# Editing a minibinder against a cis-CaaD-like tautomerase domain

Target, a tautomerase cis-CaaD-like domain-containing protein from leotiomyceta: MPLWTIYHSDSILRDEISKKALAKAITDLHVNEIGLPAFYVVVAFIPFPPGSLFVGGEEKEKPFLRISIYQIARTMEENFYTPWTSMIDKTLEPHIAAKGYDWEYHIDESPLKLWKVNGVYAPDFESPEMEIWKKYNRVIYPEELKHLAAGAENRL

Starting binder, 68 residues: DERRLFEYLVPLAEYGFSFEEAFDVYKKRERRRRSFSKLLGDGKFPPILSEAEFRRLYERVEYEIYYG

Co-folded model of the target and the binder:
Amino acid sequence: MPLWTIYHSDSILRDEISKKALAKAITDLHVNEIGLPAFYVVVAFIPFPPGSLFVGGEEKEKPFLRISIYQIARTMEENFYTPWTSMIDKTLEPHIAAKGYDWEYHIDESPLKLWKVNGVYAPDFESPEMEIWKKYNRVIYPEELKHLAAGAENRL
Amino acid sequence: DERRLFEYLVPLAEYGFSFEEAFDVYKKRERRRRSFSKLLGDGKFPPILSEAEFRRLYERVEYEIYYG
């Protein structure tokens, strides 16, 4: 987690190059600005079937994206919202706004303790243990942590 | 402060992070903090430790783990 579910018009974002570029930009945003392991970031593209997208009671003719973003709850209050949404907007600009598409998103938060990956709870945000998960870019199981701690003796 | 940084670095060293890896973690962590503070207009941070300063600190961490 974060999870970006990108619902979009059937007429756009069908090509692999555009999807890869947007998914990479979103991943880099979370890695660089939040400091998450890259594998935490999940991006899903879901095209609307023709005739399935309505806005204001009318079928949406202009290319449109509706993005649901789920992220780990943060302790930072509303003063985090403006800088974070500004970074998101900047990240999406060349892929969405510059293409002339209509778009909107919202952000939901989940408590860290209500998220598991491969049956394991993630380490606390910005903890030293998270740096291990980042280094290997995967879940580090409790048994593996024991091996890594033993390995430190060989450095001295 | 330096005490809190020391306490943060101890687990990294225990997990086998080299000096280069730990210094990279430190630099990136400090730059992220400044990035958000800058957008908030919040201001002033002490200088990021130089490579030499961080090396001396990390050597103390490694000594503590090995001999402590």

The site had two main patches. The binder's first helix, the following loop and the start of its second helix lay against target Pro128, Glu131, Ile132, Lys135 and Leu145. Farther along the second helix, binder Arg32 covered target Asn32 through Gly35, while binder Phe36, Leu39 and Leu40 reached a largely nonpolar surface around target Phe80, Pro83 and Met87.

All structures and effects on binding described here were computed, not measured. Each mutant was made from, and compared with, the best design so far, called the incumbent.

## p.Pro11Gly + p.Ser18Pro + p.Ala52Gly + p.Tyr66Ala

These edits left the binder's predicted hold neither tighter nor looser. Binder Gly11 only grazed target Pro128, where proline had packed, and Ala66 gave up tyrosine's contact with target Leu156. Binder positions 18 and 52 made no lasting contact. The lost packing appeared dispensable.

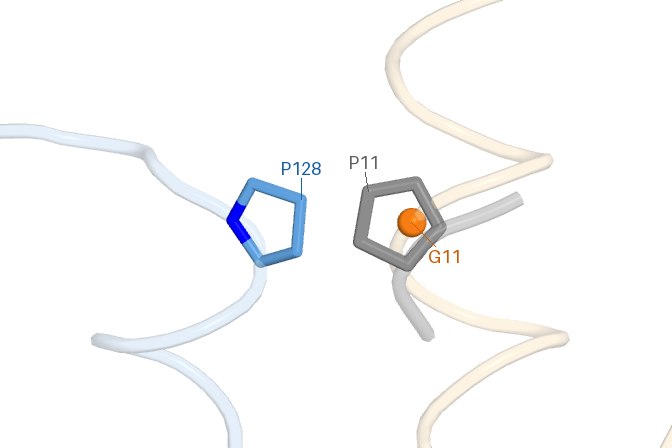
The p.Pro11Gly edit beside target Pro128, with the old side chain gray, the new one orange and target residues blue. Dashes in these pictures mark polar contacts in a single prediction; a bond that most other predictions lack is treated as absent in the text.

## p.Leu40Met

With p.Leu40Met in place, predicted binding stayed about the same. Leucine had packed against target Asn79 and Pro83, whereas methionine met Asn79 and Phe80. One nonpolar side chain apparently substituted for the other.

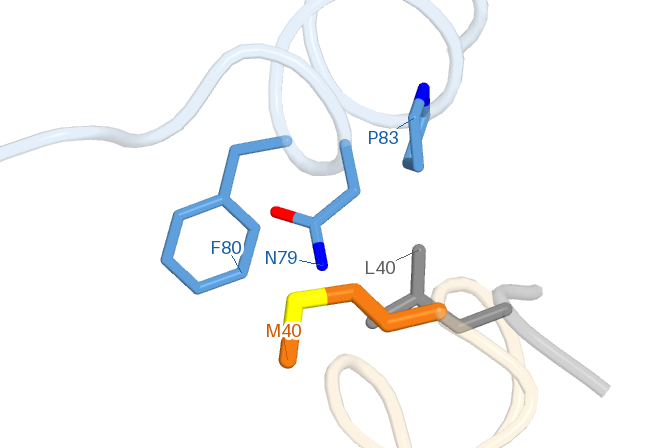
The p.Leu40Met edit with target Asn79, Phe80 and Pro83.

## p.Arg32Met

When the binder was modified by p.Arg32Met, its predicted affinity fell. Methionine kept target Ile34 and Gly35 but lost Asn32 and Glu33, and binder Phe36 lost much of its packing. Arginine's long, polar-tipped chain probably suited this partly polar stretch, despite the like charge of nearby target Lys134.

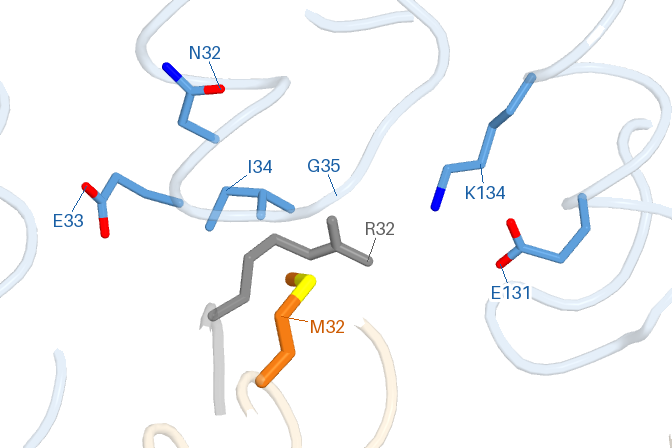
The p.Arg32Met edit with target Asn32 through Gly35 and Lys134.

## p.Phe17Tyr + p.Glu21Asp + p.Arg32Lys + p.Tyr58His

Carrying these edits, the binder was expected to attach far less firmly. No reliable binding geometry emerged, so contacts could not explain the loss. Although chemically conservative, the edits altered binder Arg32, the Glu21 salt bridge to target Lys135, and the Phe17 ring against target Glu131, Ile132 and Lys135 all at once.

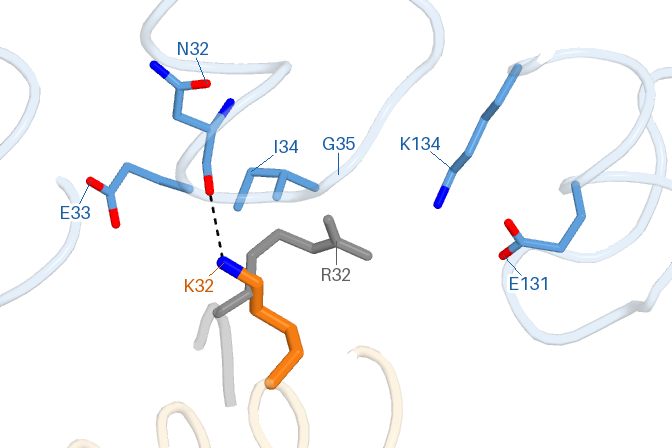
The p.Arg32Lys edit with target Asn32 through Gly35 and Lys134.

## p.Tyr58Met

Following p.Tyr58Met, the modelled complex was about equally stable. Neither side chain, on the binder's third helix, engaged the target consistently. The backbone hydrogen bond from binder Gly16 to target Arg155 disappeared without evident cost.

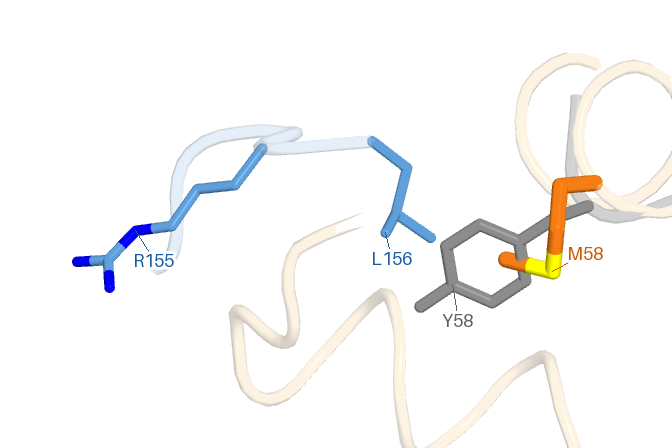
The p.Tyr58Met edit with target Arg155 and Leu156.

## p.Phe36Trp

Once p.Phe36Trp was introduced, the design became a tighter predicted binder and the new incumbent. Phenylalanine had packed against target Glu33, Ile34, Phe80 and Met87. Tryptophan kept Phe80 and Met87, reached Pro83 and Trp84, and hydrogen-bonded to the Glu33 backbone. Its larger indole ring probably filled the nonpolar patch better while supplying a donor that phenylalanine lacks.

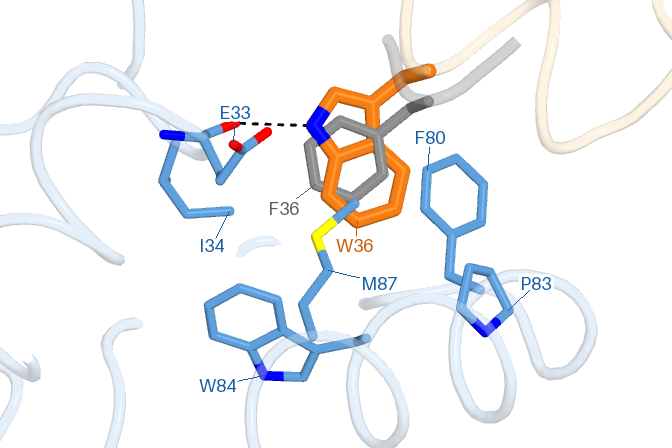
The p.Phe36Trp edit with target Glu33, Phe80, Pro83, Trp84 and Met87.

## p.Tyr66Ala

This edit had little effect on the binder's computed hold. The tyrosine, on the third helix, only brushed target Leu156 in this incumbent, so there was seemingly little to lose when alanine made no contact.

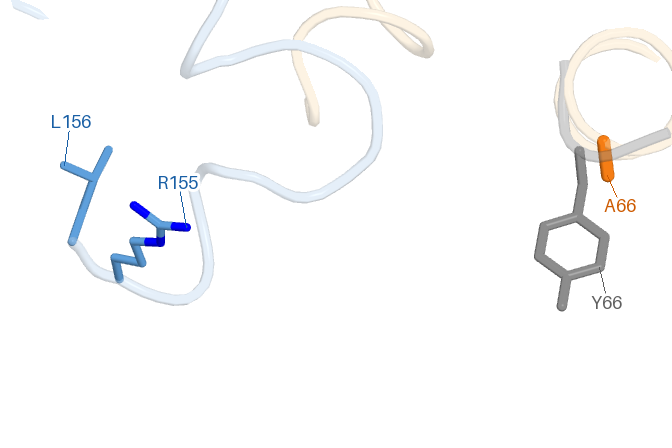
The p.Tyr66Ala edit with target Arg155 and Leu156.

## p.Ser35Val + p.Leu39Ala + p.Gly43Asp + p.Ala52Gly

With these edits in place, the binder was predicted to bind better, and this mutant became the incumbent. Binder Val35 lightly touched target Glu33 and Met87, where serine no longer made steady contact. Binder Ala39 packed against target Pro83, whereas leucine had skimmed Met87. Binder positions 43 and 52 stayed out of contact.

Nearby, binder Arg31 gained a salt bridge to target Glu33 and a hydrogen bond to the target Asn32 backbone, and binder Trp36 picked up target Ile34. The second helix may have seated better, but no single edit could be credited.

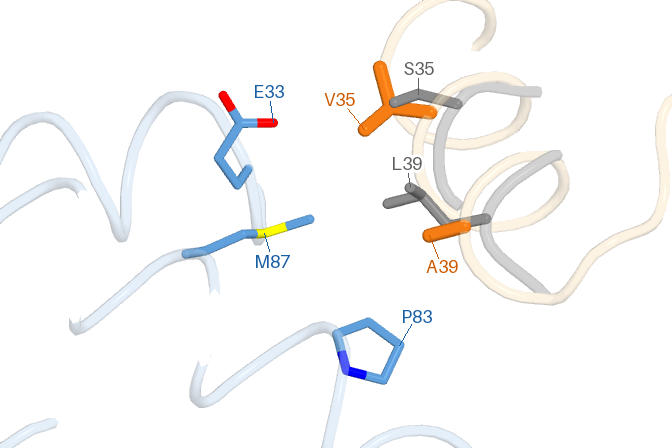
The p.Leu39Ala + p.Ser35Val edits with target Glu33, Pro83 and Met87.

## p.Glu14Arg + p.Tyr15Gln + p.Arg32Tyr + p.Leu40Glu

These edits sent predicted affinity sharply down, and the binder shifted on the target. Binder Arg14 gained a salt bridge to target Glu153, and Gln15 kept tyrosine's partners. However, binder Tyr32 lost target Glu33, Arg31 lost its polar bonds, and Glu40 left target Asn79 and Phe80. Disruption along the second helix plausibly outweighed the gain.

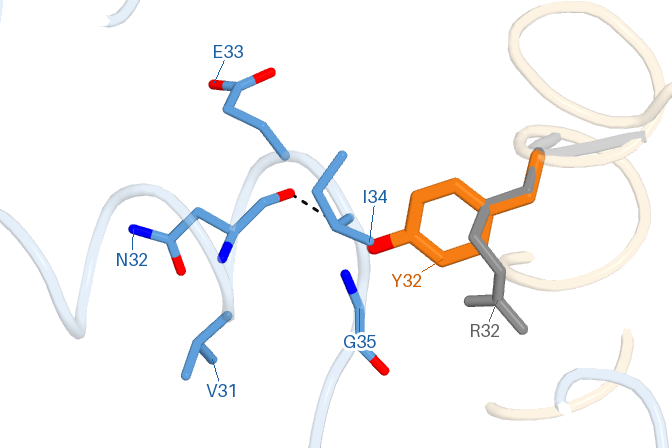
The p.Arg32Tyr edit with target Val31 through Gly35, the old binder laid onto the new pose.

## p.Pro11Gly

Carrying p.Pro11Gly, the binder was expected to attach about as firmly. Glycine again made only glancing contact with target Pro128, but binder Tyr15 now packed there, perhaps compensating for the missing proline ring.

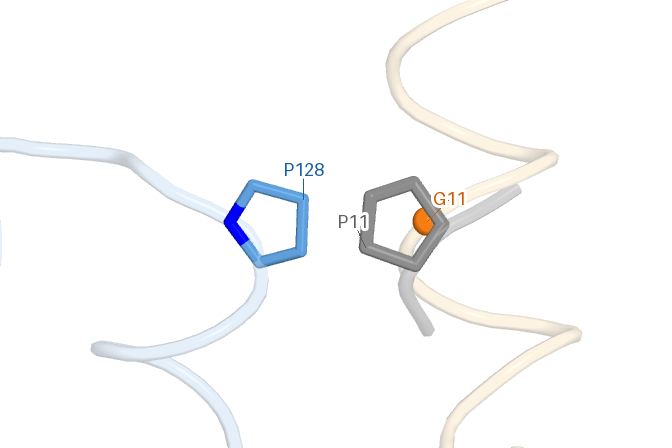
The p.Pro11Gly edit with target Pro128.

## p.Tyr66Ala

Following p.Tyr66Ala, the complex's computed stability was essentially unchanged. Tyrosine had no steady partner in this incumbent. Alanine grazed target Leu156 and binder Ile65 packed against it, suggesting that contacts at this edge mattered little.

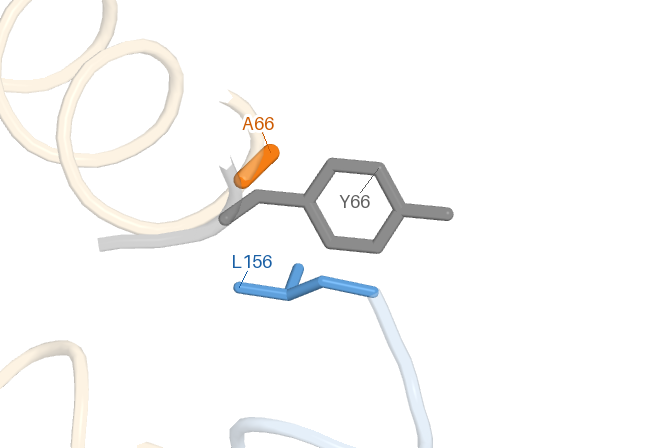
The p.Tyr66Ala edit with target Leu156.

## p.Tyr8Met + p.Arg31Tyr + p.Arg32Tyr + p.Val35Tyr

Once these edits were introduced, the design became a much weaker predicted binder. Binder Tyr31 hydrogen-bonded to target Glu33 but could not reproduce arginine's salt bridge, and Tyr32 lost target Asn32 and Ile34. Binder Met8 loosened on target Pro128, while Tyr35 packed against target Met87. Removing both arginines beside an acidic residue was a likely cause, though it was not isolated.

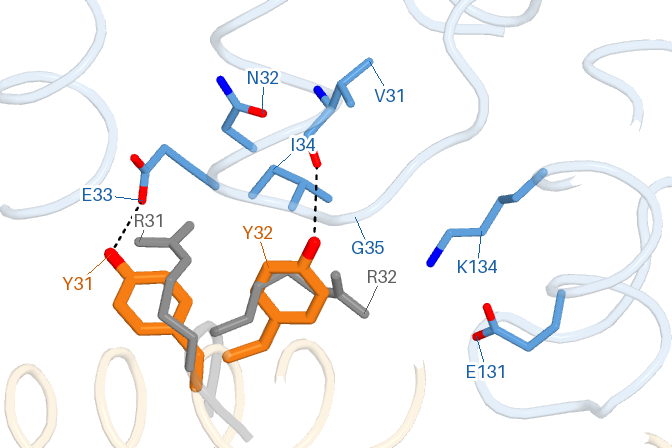
The p.Arg32Tyr + p.Arg31Tyr edits with target Val31 through Gly35.

## p.Tyr8Asn + p.Phe17Asn + p.Glu21Trp + p.Arg31Asp

The binder's modelled hold became far looser with these edits. Binder Asp31 lost the target, plausibly repelled by the Glu33 that arginine had paired with. Binder Asn17 traded aromatic packing for a hydrogen bond to target Lys135, and Trp21 replaced a salt bridge with packing. A new bond from binder Asn8 to the target Glu126 backbone evidently did not compensate.

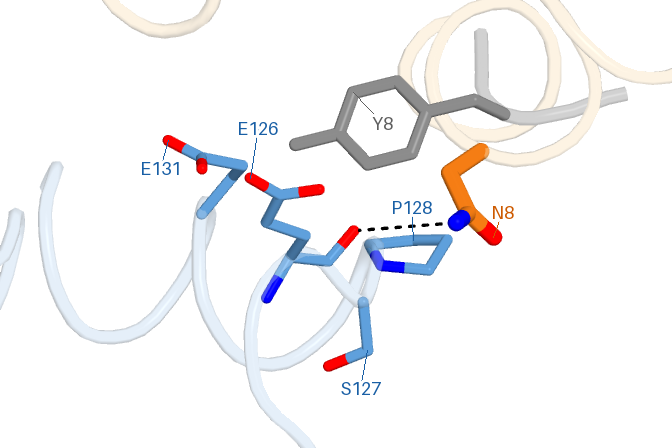
The p.Tyr8Asn edit with target Glu126, Ser127, Pro128 and Glu131.

## p.Gly16Gln

With p.Gly16Gln in place, predicted binding was much the same. This binder loop position had skimmed target Lys135, Ala152 and Arg155. Glutamine hydrogen-bonded to the target Leu148 backbone, perhaps gaining little because such a bond competes with water.

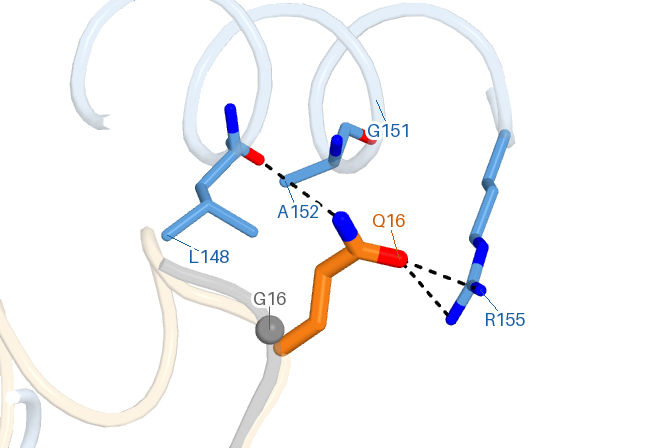
The p.Gly16Gln edit with target Leu148, Ala152 and Arg155.

## p.Tyr15Met + p.Gly16Asp + p.Glu21Trp + p.Trp36Ser

Under these edits, predicted affinity fell steeply and the binder moved on the target. Binder Met15 retained target Ile132 and Leu145, and the backbones of Met15 and Asp16 bonded to target Tyr136 and Lys135, respectively. However, binder Ser36 lost all of tryptophan's contacts, and both the position 21 and Arg31 salt bridges vanished. Vacating the nonpolar patch probably contributed.

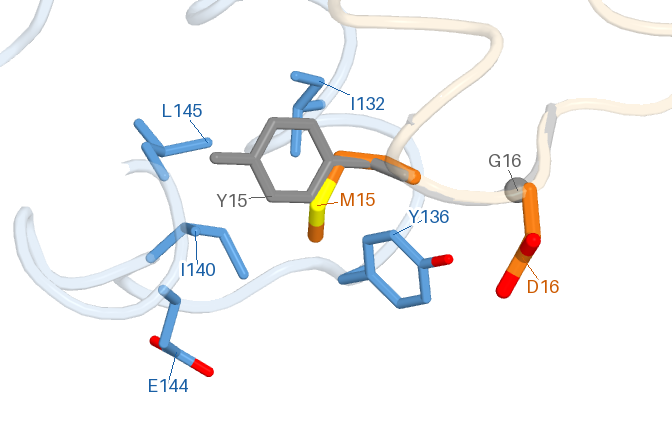
The p.Tyr15Met + p.Gly16Asp edits with target Ile132, Tyr136 and Leu145, the old binder laid onto the new pose.

## p.Leu40Met

Carrying p.Leu40Met, the binder was expected to attach with similar firmness. Methionine packed against target Asn79 and Phe80 just as leucine had, again suggesting that either nonpolar chain served.

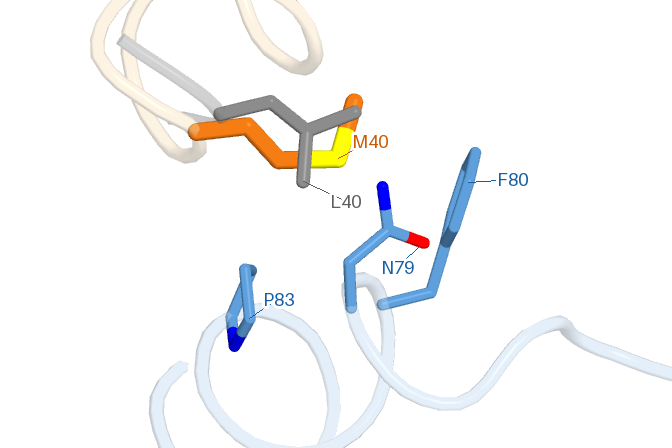
The p.Leu40Met edit with target Asn79, Phe80 and Pro83.

## p.Val35Thr

Following p.Val35Thr, the modelled complex was about as stable as before. Threonine resembles valine in shape and made the same faint contacts with target Glu33 and Met87, so its hydroxyl apparently mattered little.

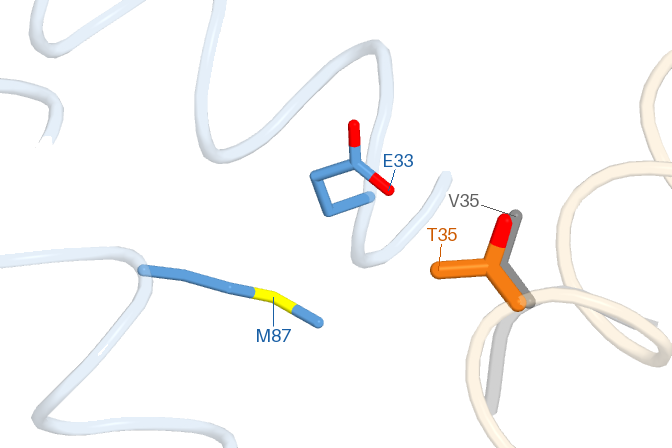
The p.Val35Thr edit with target Glu33 and Met87.

## p.Tyr8Asn

Once p.Tyr8Asn was introduced, the design was neither a tighter nor a weaker predicted binder. Asparagine lost tyrosine's packing against target Pro128, but binder Tyr15 took up that contact and hydrogen-bonded to target Glu129, possibly offsetting the loss.

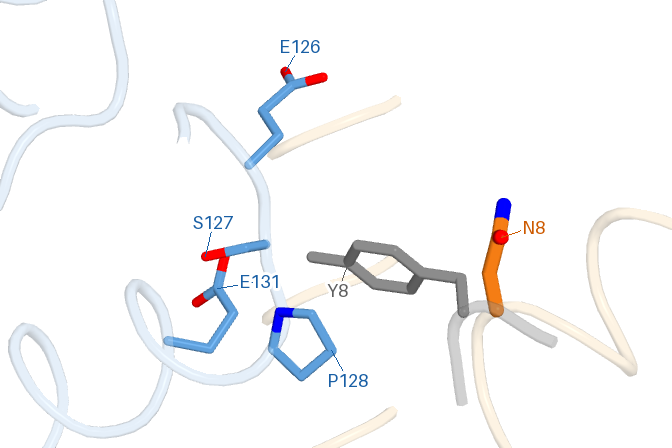
The p.Tyr8Asn edit with target Glu126, Ser127, Pro128 and Glu131.

## The final design and the target's preferences

The best design carried p.Ser35Val + p.Phe36Trp + p.Leu39Ala + p.Gly43Asp + p.Ala52Gly. It was predicted to bind better than the starting binder, with a confidently modelled interface.

Final binder: DERRLFEYLVPLAEYGFSFEEAFDVYKKRERRRRVWSKALGDDKFPPILSEGEFRRLYERVEYEIYYG

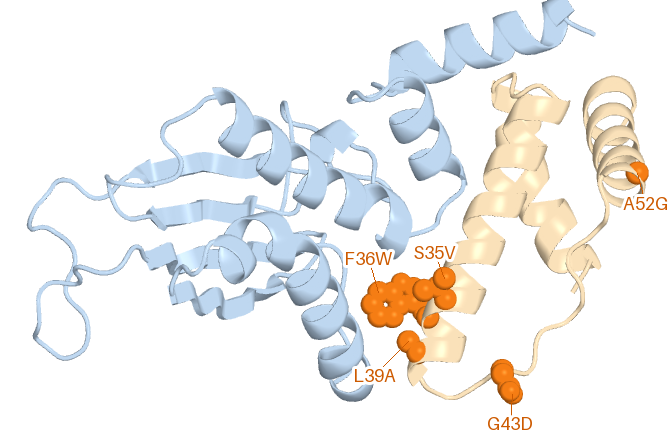
The final complex, with the target pale blue, the binder pale orange and side chains that differ from the start as orange spheres.

The predictions favored tryptophan at binder position 36, packing against target Ile34, Phe80, Pro83, Trp84 and Met87 and bonding to the Glu33 backbone. Beside it, they favored binder Arg32 across target Asn32 through Gly35, and Arg31 paired with target Glu33. Valine or threonine served at binder position 35, alanine at 39, and leucine or methionine at 40.

On the other patch, the best design kept binder Leu12, Tyr15 and Phe17 as nonpolar cover for the target surface from Pro128 to Lys135, and binder Glu21 as the partner of target Lys135. These preferences were less certain, because none was tested alone. Binder positions 8, 11, 16, 58 and 66 tolerated the single edits tried.

The clearest thing to avoid was losing binder Arg32. The predictions also disfavored combinations that shrank binder Trp36, removed the charge at 21 or 31, or placed an acid at 40, even when new polar bonds formed elsewhere.